The target was a YCII-related domain-containing protein from Parvularcula, possibly a single domain of it: MPNFLLIGRDHKGKPERRAGAREAHLALAERLYAEGTLLHAGALLDEEGGMAGSVVLYRAESRETLDALLKDEPYIKANVWAEVEITEYRAAPFLTD

The starting binder was a nanobody: QVQLQESGGGLVQAGGSLRLSCAASAAVSDFIFYGWYRQAPGKERAAAAAAFIGGSIYAADSVKGRFTISRDNAKNTVYLQMNSLKPEDTAVYYCAAELISEPNTEYWGQGTQVTVSS

Computed backbone of the complex, before any changes:
Amino acid sequence: MPNFLLIGRDHKGKPERRAGAREAHLALAERLYAEGTLLHAGALLDEEGGMAGSVVLYRAESRETLDALLKDEPYIKANVWAEVEITEYRAAPFLTD
Amino acid sequence: QVQLQESGGGLVQAGGSLRLSCAASAAVSDFIFYGWYRQAPGKERAAAAAAFIGGSIYAADSVKGRFTISRDNAKNTVYLQMNSLKPEDTAVYYCAAELISEPNTEYWGQGTQVTVSS
Repeated sequence: MPNFLLIGRDHKGKPERRAGAREAHLALAERLYAEGTLLHAGALLDEEGGMAGSVVLYRAESRETLDALLKDEPYIKANVWAEVEITEYRAAPFLTD
Repeated sequence: QVQLQESGGGLVQAGGSLRLSCAASAAVSDFIFYGWYRQAPGKERAAAAAAFIGGSIYAADSVKGRFTISRDNAKNTVYLQMNSLKPEDTAVYYCAAELISEPNTEYWGQGTQVTVSS
């Protein structure tokens, strides 16, 4: 089953968008993690240690399946990310967990 | 084009309450985001409270528990209920919004003055 790496980078000067959407984002992320759809997630930090982006690793049947999941993503609904890159990903063989 | 017009500002004593209104020329149910920003003298404009499609709410630490954002879809109006006002809340308050159909385009009102006297 393919893995997809999402990198999102926040709009500059709009920290309230991430802050307001974060509770809903974490709730969805926890559910997807329990289902085996989200494998890893974390925030990208700026120079001051504040959250300024996201990295999320998904496991999905296809890019189309992932795009359907992302329609419910609170950070997309709140327009938290100015830029989103999604790339198919393969872990190194020794990094299986 | 969306037009936003704030009203309800004015002079109020510390400890008092005030409700700001923001009338919109578009349906407020179509907002991906709507919020209240404020700019105090000599300071940069910053978010006080905001709400997002899906029900998430933001409030700055300085106003948590005192300010409540809401909307009335029938009146196409967004509100900010401000309670327990402090002199530090003195600022020009701006309504801002973003439509679902126009991502990355923010609409702004012209602002309303709130002055809290000691």

Residues are numbered sequentially along each chain, not by an antibody scheme. All structures and effects described here were computed, and none was confirmed by experiment.

The site on the target comprised two helical stretches, Glu16 to Ala24 and Pro74 to Ala78, together with the loop residues His11, Lys14 and Asn79. The binder's CDR3 made mainly polar contacts, while CDR1 and CDR2 laid hydrophobic side chains against the helices. Its framework residues Tyr37 and Ala47 met the target's Glu16. Each mutant was built on the current lead, initially the starting design, and compared with it.

## Mutant 1: Gly54Asn

Gly54, in the binder's CDR2, had no steady contact with the target. With Gly54Asn, binding was expected to decrease. The complex could not be modelled reliably, so contacts offered no explanation.

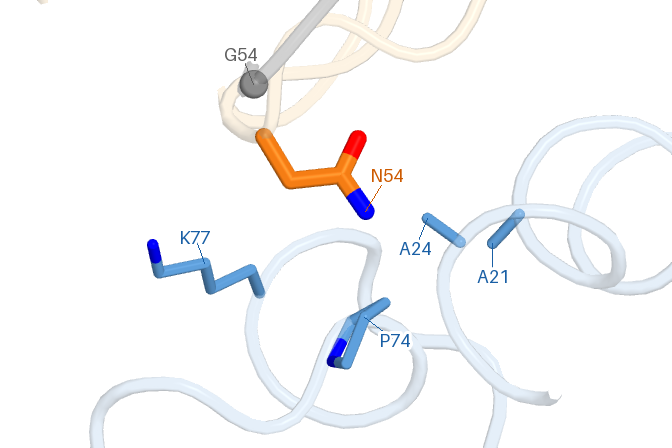
Gly54Asn near the target's Ala21, Ala24, Pro74 and Lys77, with the old residue in gray, the new one in orange and target residues in blue. Here and below, any dashes link polar atoms that lie close in one sampled model; the text counts only contacts that most of the models share.

## Mutant 2: Phe33Leu/Ser56Phe

Phe33 in CDR1 rested on the target's Arg17, and Ser56 in CDR2 only grazed its Gly20, Ala21 and Ala24. The predicted hold was essentially unchanged, and the lead stayed. Leu33 still met Arg17, and Phe56 covered the target's Ala21, Ala24, Pro74 and Lys77. However, the binder's Phe52 lost contact with Gly20 and its Asn104 lost a hydrogen bond to Asn79, so gains and losses may have cancelled.

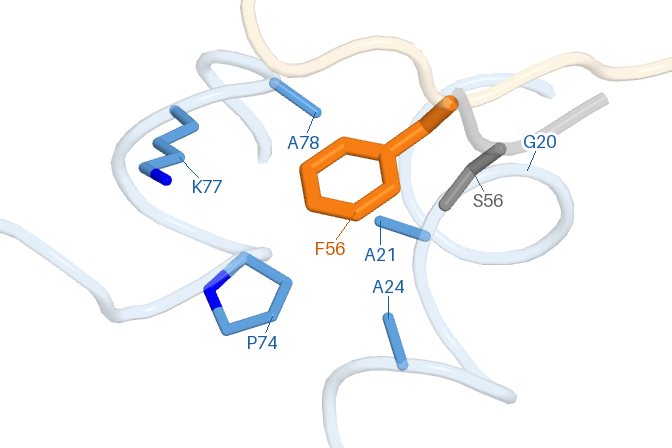
Ser56Phe with the target's Gly20, Ala21, Ala24, Pro74, Lys77 and Ala78.

## Mutant 3: Asn104Asp

Asn104 in CDR3 hydrogen-bonded to the target's His11 and Asn79. With aspartate there, the modelled grip held about level, and the mutation was not kept. Both bonds survived, probably because aspartate has nearly the same shape and also accepts hydrogen bonds.

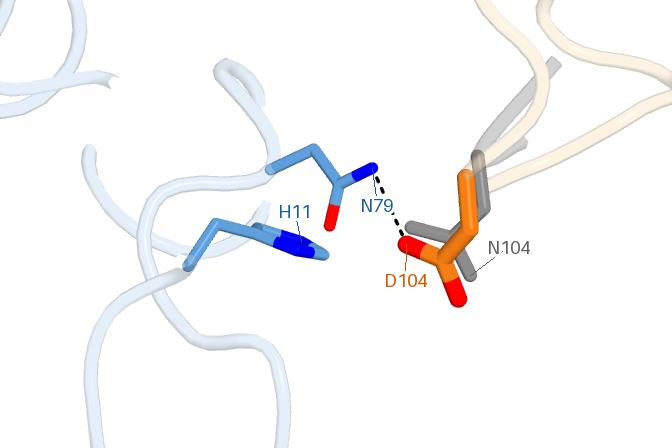
Asn104Asp with the target's His11 and Asn79.

## Mutant 4: Tyr58Asp

Tyr58 in CDR2 lay across the target's Glu16, Ala19 and Gly20. The prediction was a loss in affinity, with no dependable binding geometry. Alanine and glycine leave a shallow helix face that a ring can cover. Aspartate probably gave up that cover while bringing a like charge near Glu16.

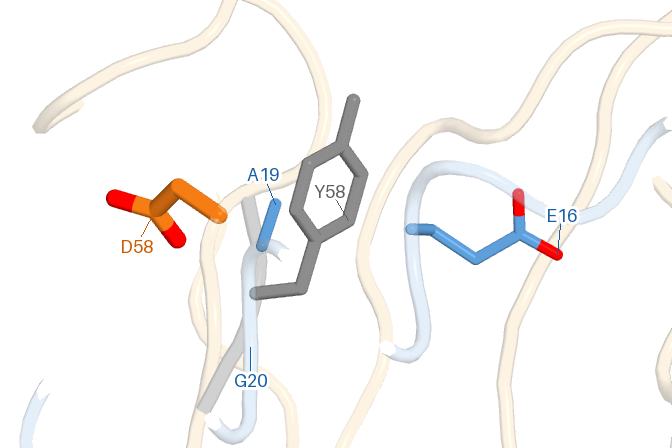
Tyr58Asp laid onto the earlier design's pose, beside the target's Glu16, Ala19 and Gly20.

## Mutant 5: Glu98Ala

Glu98 in CDR3 formed a salt bridge with the target's Arg17 and a hydrogen bond with its Asn79. Binding was expected to weaken, and the binder's placement became uncertain. A methyl group can make neither interaction, so the mutation probably removed a link to both halves of the site.

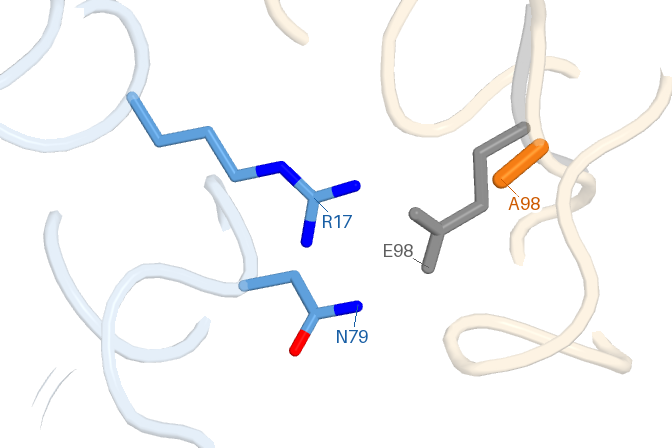
Glu98Ala with the target's Arg17 and Asn79.

## Mutant 6: Phe52Gly/Tyr58Trp

In CDR2, Phe52 touched the target's Arg17, Gly20 and Ala78, while Tyr58 covered Glu16, Ala19 and Gly20. The computed hold loosened, and no trustworthy complex emerged. Glycine may have loosened the loop, or tryptophan may have been too bulky; the two effects could not be separated.

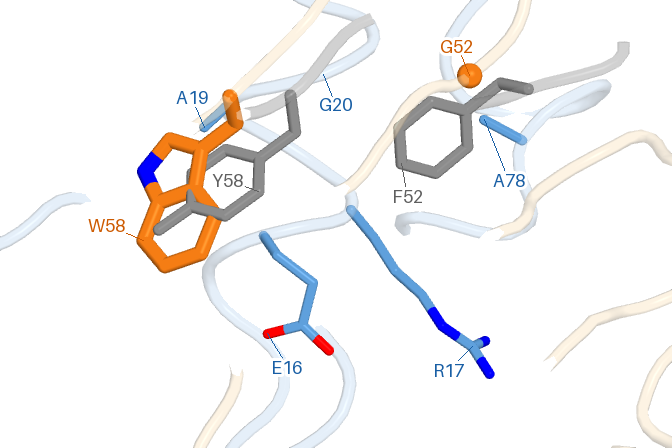
Phe52Gly/Tyr58Trp with the target's Glu16, Arg17, Ala19, Gly20 and Ala78.

## Mutant 7: Ser56Ile/Tyr58Phe

The binder's Ser56 skimmed the target's Gly20, Ala21 and Ala24, next to the patch under Tyr58. With both replaced, the grip was predicted to slacken, and the docking was unreliable. Either the branched isoleucine or the missing tyrosine hydroxyl could have been responsible.

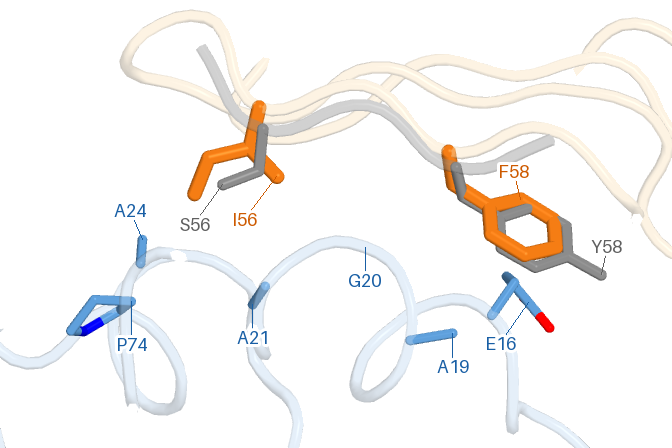
Ser56Ile/Tyr58Phe with the target's Glu16, Ala19, Gly20, Ala21, Ala24 and Pro74.

## Mutant 8: Glu106Asp

Glu106 in CDR3 made salt bridges with the target's Lys14 and Arg17. The calculation gave no real change in affinity, so the lead stood. Asp106 kept both bridges, perhaps because these long, flexible partners could reach a shorter acid.

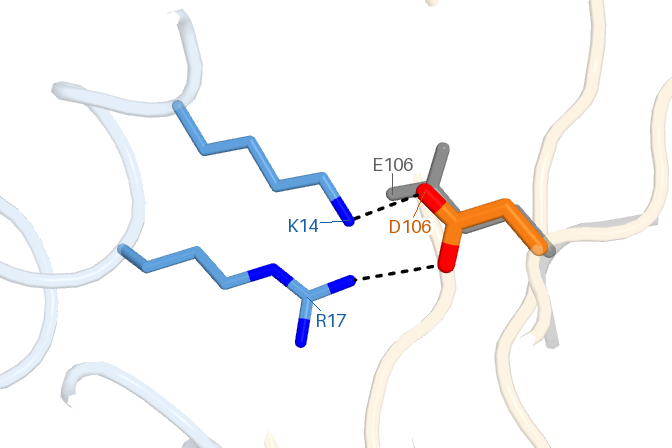
Glu106Asp with the target's Lys14 and Arg17.

## Mutant 9: Phe52Gln

The binder's Phe52 spanned the target's two helices, from Arg17 and Gly20 to Ala78. With glutamine, binding was expected to fall, and no clear arrangement was found. The neutral amide may have given up the ring's packing without offering anything in exchange.

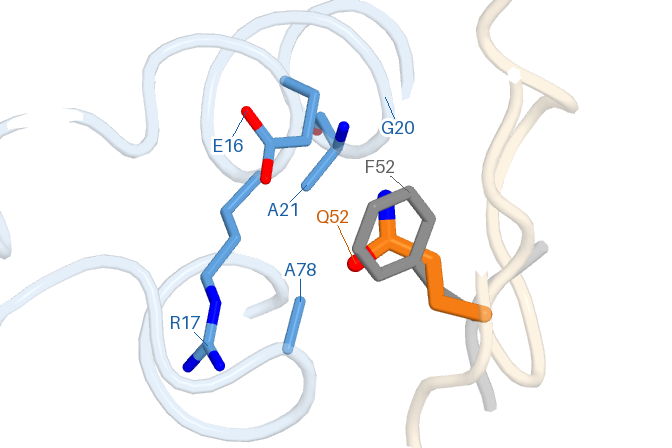
Phe52Gln with the target's Glu16, Arg17, Gly20, Ala21 and Ala78.

## Mutant 10: Pro103Arg/Asn104Asp

In CDR3, Pro103 only brushed the target's Asn79, while Asn104 bonded to His11 and Asn79. The predicted hold tightened, and this mutant became the current lead. Arg103 reached the target's Ile76 backbone with a hydrogen bond and lay against Asn79, while Asp104 kept both earlier bonds. Since Asn104Asp alone had been neutral, arginine probably supplied the gain; carbonyls near a helix end are good partners for its donor groups.

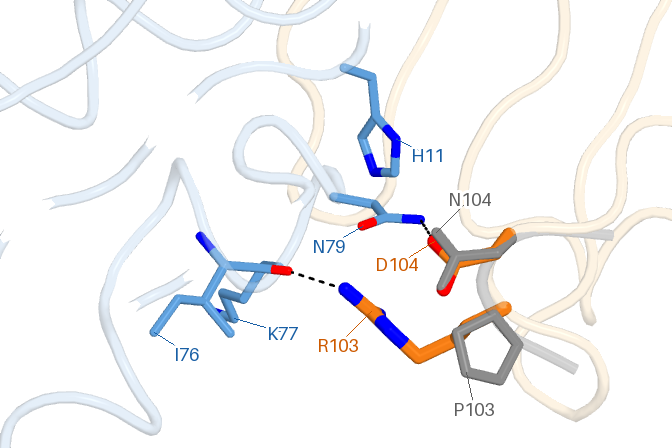
Pro103Arg/Asn104Asp with the target's His11, Ile76, Lys77 and Asn79.

## Mutant 11: Phe52Lys/Glu106Asp

The binder's Phe52 contacted the target's Arg17, Gly20 and Ala78, and Glu106 paired with Lys14 and Arg17. With both mutations, the modelled grip loosened sharply and the pose became uncertain. Glu106Asp had been tolerated in the starting design, making lysine the likelier cause, perhaps through repulsion from the target's Arg17 and Lys77.

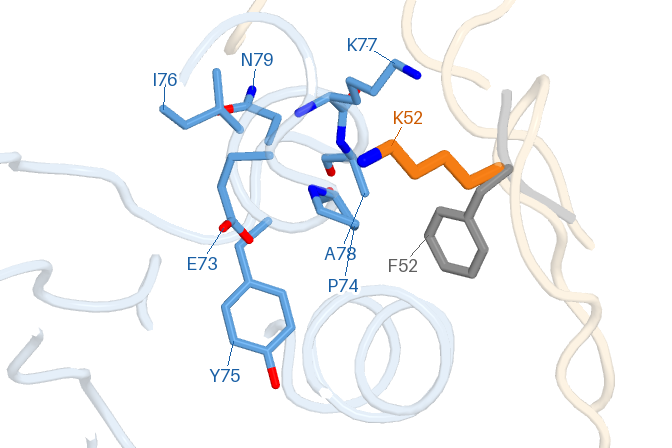
Phe52Lys laid onto the earlier design's pose, beside the target's Glu73 to Asn79.

## Mutant 12: Glu98Gln

The binder's Glu98 linked the target's Arg17 and Asn79. The prediction was a large loss in affinity, without a credible complex. Glutamine keeps glutamate's length and can still hydrogen-bond, so the missing negative charge was the likely cause, consistent with Glu98Ala.

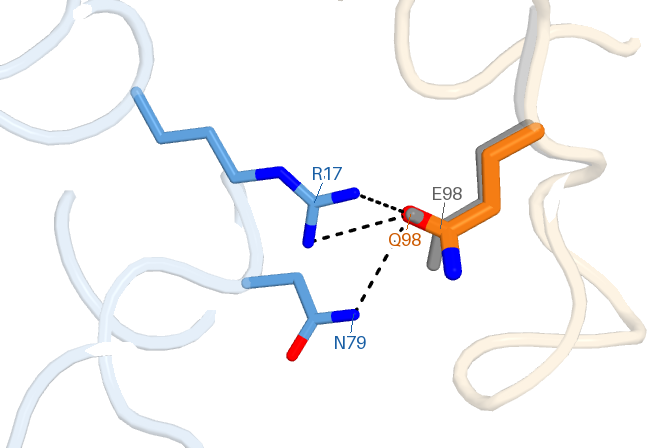
Glu98Gln with the target's Arg17 and Asn79.

## Mutant 13: Phe52Asp

The ring of the binder's Phe52 still sat against the target's Arg17, Gly20 and Ala78. With aspartate, binding was expected to increase, and the mutation was carried forward. Asp52 touched only Ala78, while the binder's Phe33 gained contact with the target's Glu16. These contacts hardly explained the gain. Attraction to the nearby Arg17 and Lys77 would fit the poorer results of the glycine, glutamine and lysine mutants, although Asp52 formed no salt bridge.

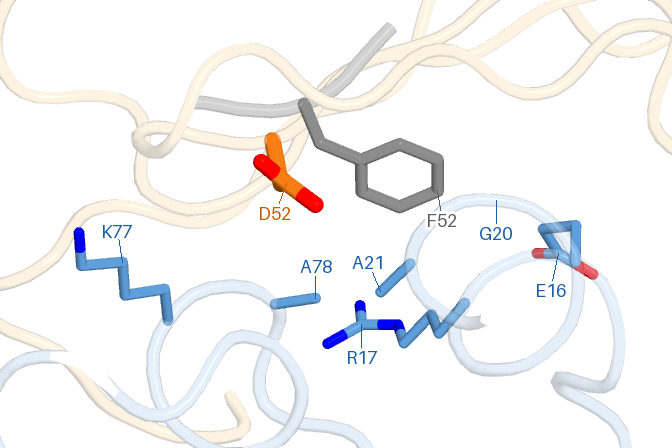
Phe52Asp with the target's Glu16, Arg17, Gly20, Ala21, Lys77 and Ala78.

## Mutant 14: Asp52Phe/Asp104Gly

The binder's Asp52 touched the target's Ala78, and Asp104 bonded to His11 and Asn79. The computed hold loosened greatly, leaving no reliable model. Restoring Phe52 presumably undid the previous gain, but mutant 10 had docked with that ring. Glycine therefore probably added to the damage by removing the side chain that bonded to the target's loops.

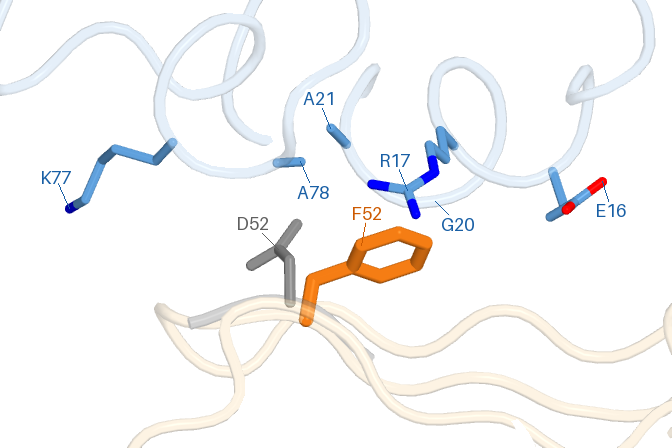
Asp52Phe with the target's Glu16, Arg17, Gly20, Ala21, Lys77 and Ala78.

## Mutant 15: Ile32His/Arg103Ser

Ile32 in CDR1 leaned on the target's Lys77, and in this lead Arg103 touched and hydrogen-bonded to Asn79. With both replaced, the grip was predicted to weaken markedly. His32 bonded to the backbone of the target's Ile76 and Lys77 and touched Asn79, while Ser103 bonded to Asn79 through its own backbone. The binder's Asp104, however, lost both its hydrogen bonds. The new bonds apparently did not make up for this, though neither mutation could be blamed alone.

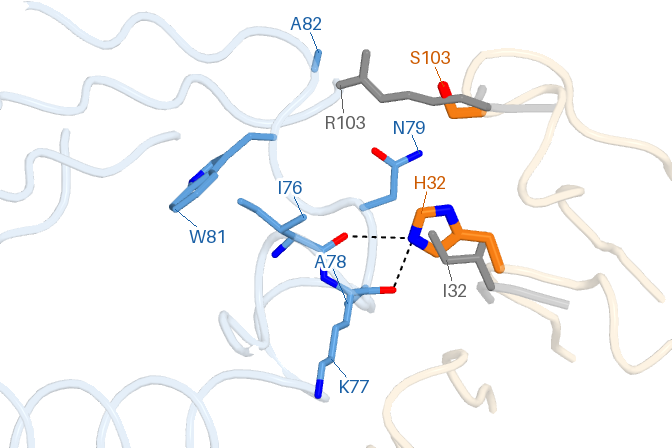
Ile32His/Arg103Ser with the target's Ile76, Lys77, Ala78, Asn79, Trp81 and Ala82.

## Mutant 16: Gly54Asn

In the current lead, the binder's Gly54 lightly touched the target's Lys77. The prediction was a gain in affinity, and this mutant became the lead. Asn54 settled against the target's Pro74 and hydrogen-bonded to its backbone, while the binder's Glu98 added packing against Asn79. The same mutation had been unfavorable in the starting design. The intervening changes, perhaps Asp52 in the same loop, may have brought the amide within reach of a partner.

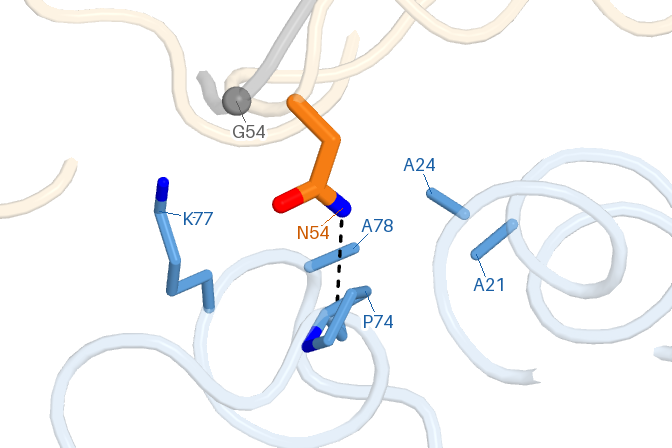
Gly54Asn with the target's Ala21, Ala24, Pro74, Lys77 and Ala78.

## Mutant 17: Glu98Asp

The binder's Glu98 paired with the target's Arg17 and both touched and hydrogen-bonded to Asn79. With aspartate, binding was expected to drop steeply. Asp98 kept the salt bridge and hydrogen bond but lost the packing, and Asp104 lost its bond to Asn79. Meanwhile the binder's Asn54 gained contacts with the target's Lys77, and the Arg103 backbone bonded to Asn79. The shorter acid may have pulled CDR3 out of position, though these mixed changes did not fully explain so large a loss.

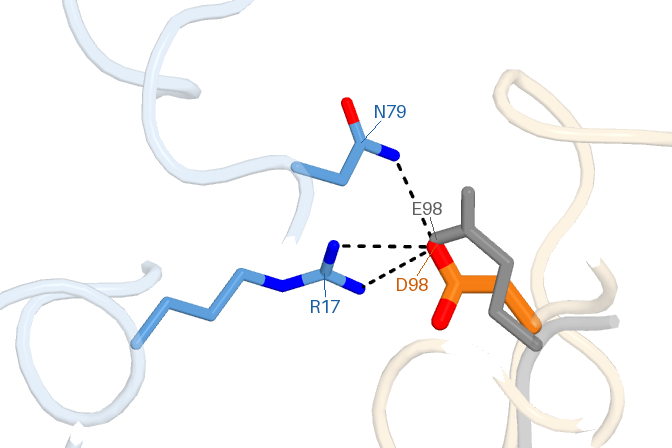
Glu98Asp with the target's Arg17 and Asn79.

## The design and the site

The best design was mutant 16, carrying Phe52Asp/Gly54Asn/Pro103Arg/Asn104Asp. Its interface was modelled with confidence, and it was predicted to bind far better than the starting design.

Its sequence was: QVQLQESGGGLVQAGGSLRLSCAASAAVSDFIFYGWYRQAPGKERAAAAAADINGSIYAADSVKGRFTISRDNAKNTVYLQMNSLKPEDTAVYYCAAELISERDTEYWGQGTQVTVSS

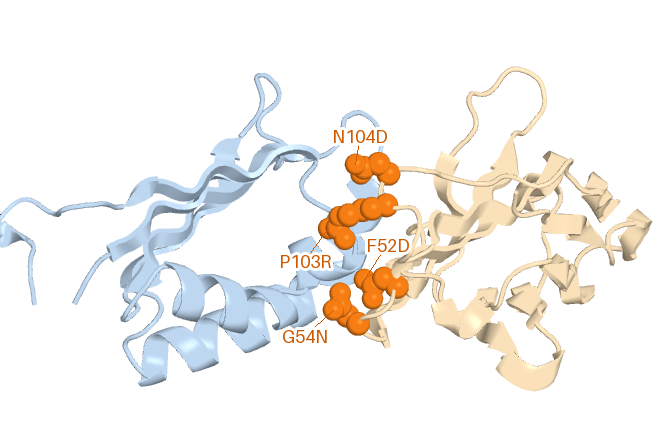
The final complex, with the target in pale blue, the binder in pale orange and the side chains that differ from the start as orange spheres.

The predictions favored acidic binder residues facing the target's Lys14 and Arg17. Position 98 needed both the charge and the length of glutamate to link Arg17 with Asn79, whereas position 106 accepted either acid. Position 104 suited aspartate or asparagine, bonding to Asn79. The target's backbone at Ile76 and Pro74 suited hydrogen-bond donors: arginine at binder position 103 and asparagine at 54, the latter only once the other mutations were present.

Around these polar contacts, the favored design kept Tyr58 over the target's Glu16 and Ala19, Phe33 against Glu16 and Arg17, Tyr37 and Ala47 at Glu16, and Ile53 on Lys77. At binder position 52, aspartate was preferred even to an aromatic ring that made more contacts. The predictions argued against lysine or glutamine there, against neutralizing or shortening Glu98, against replacing Tyr58, and against changes that cost position 104 its hydrogen bonds.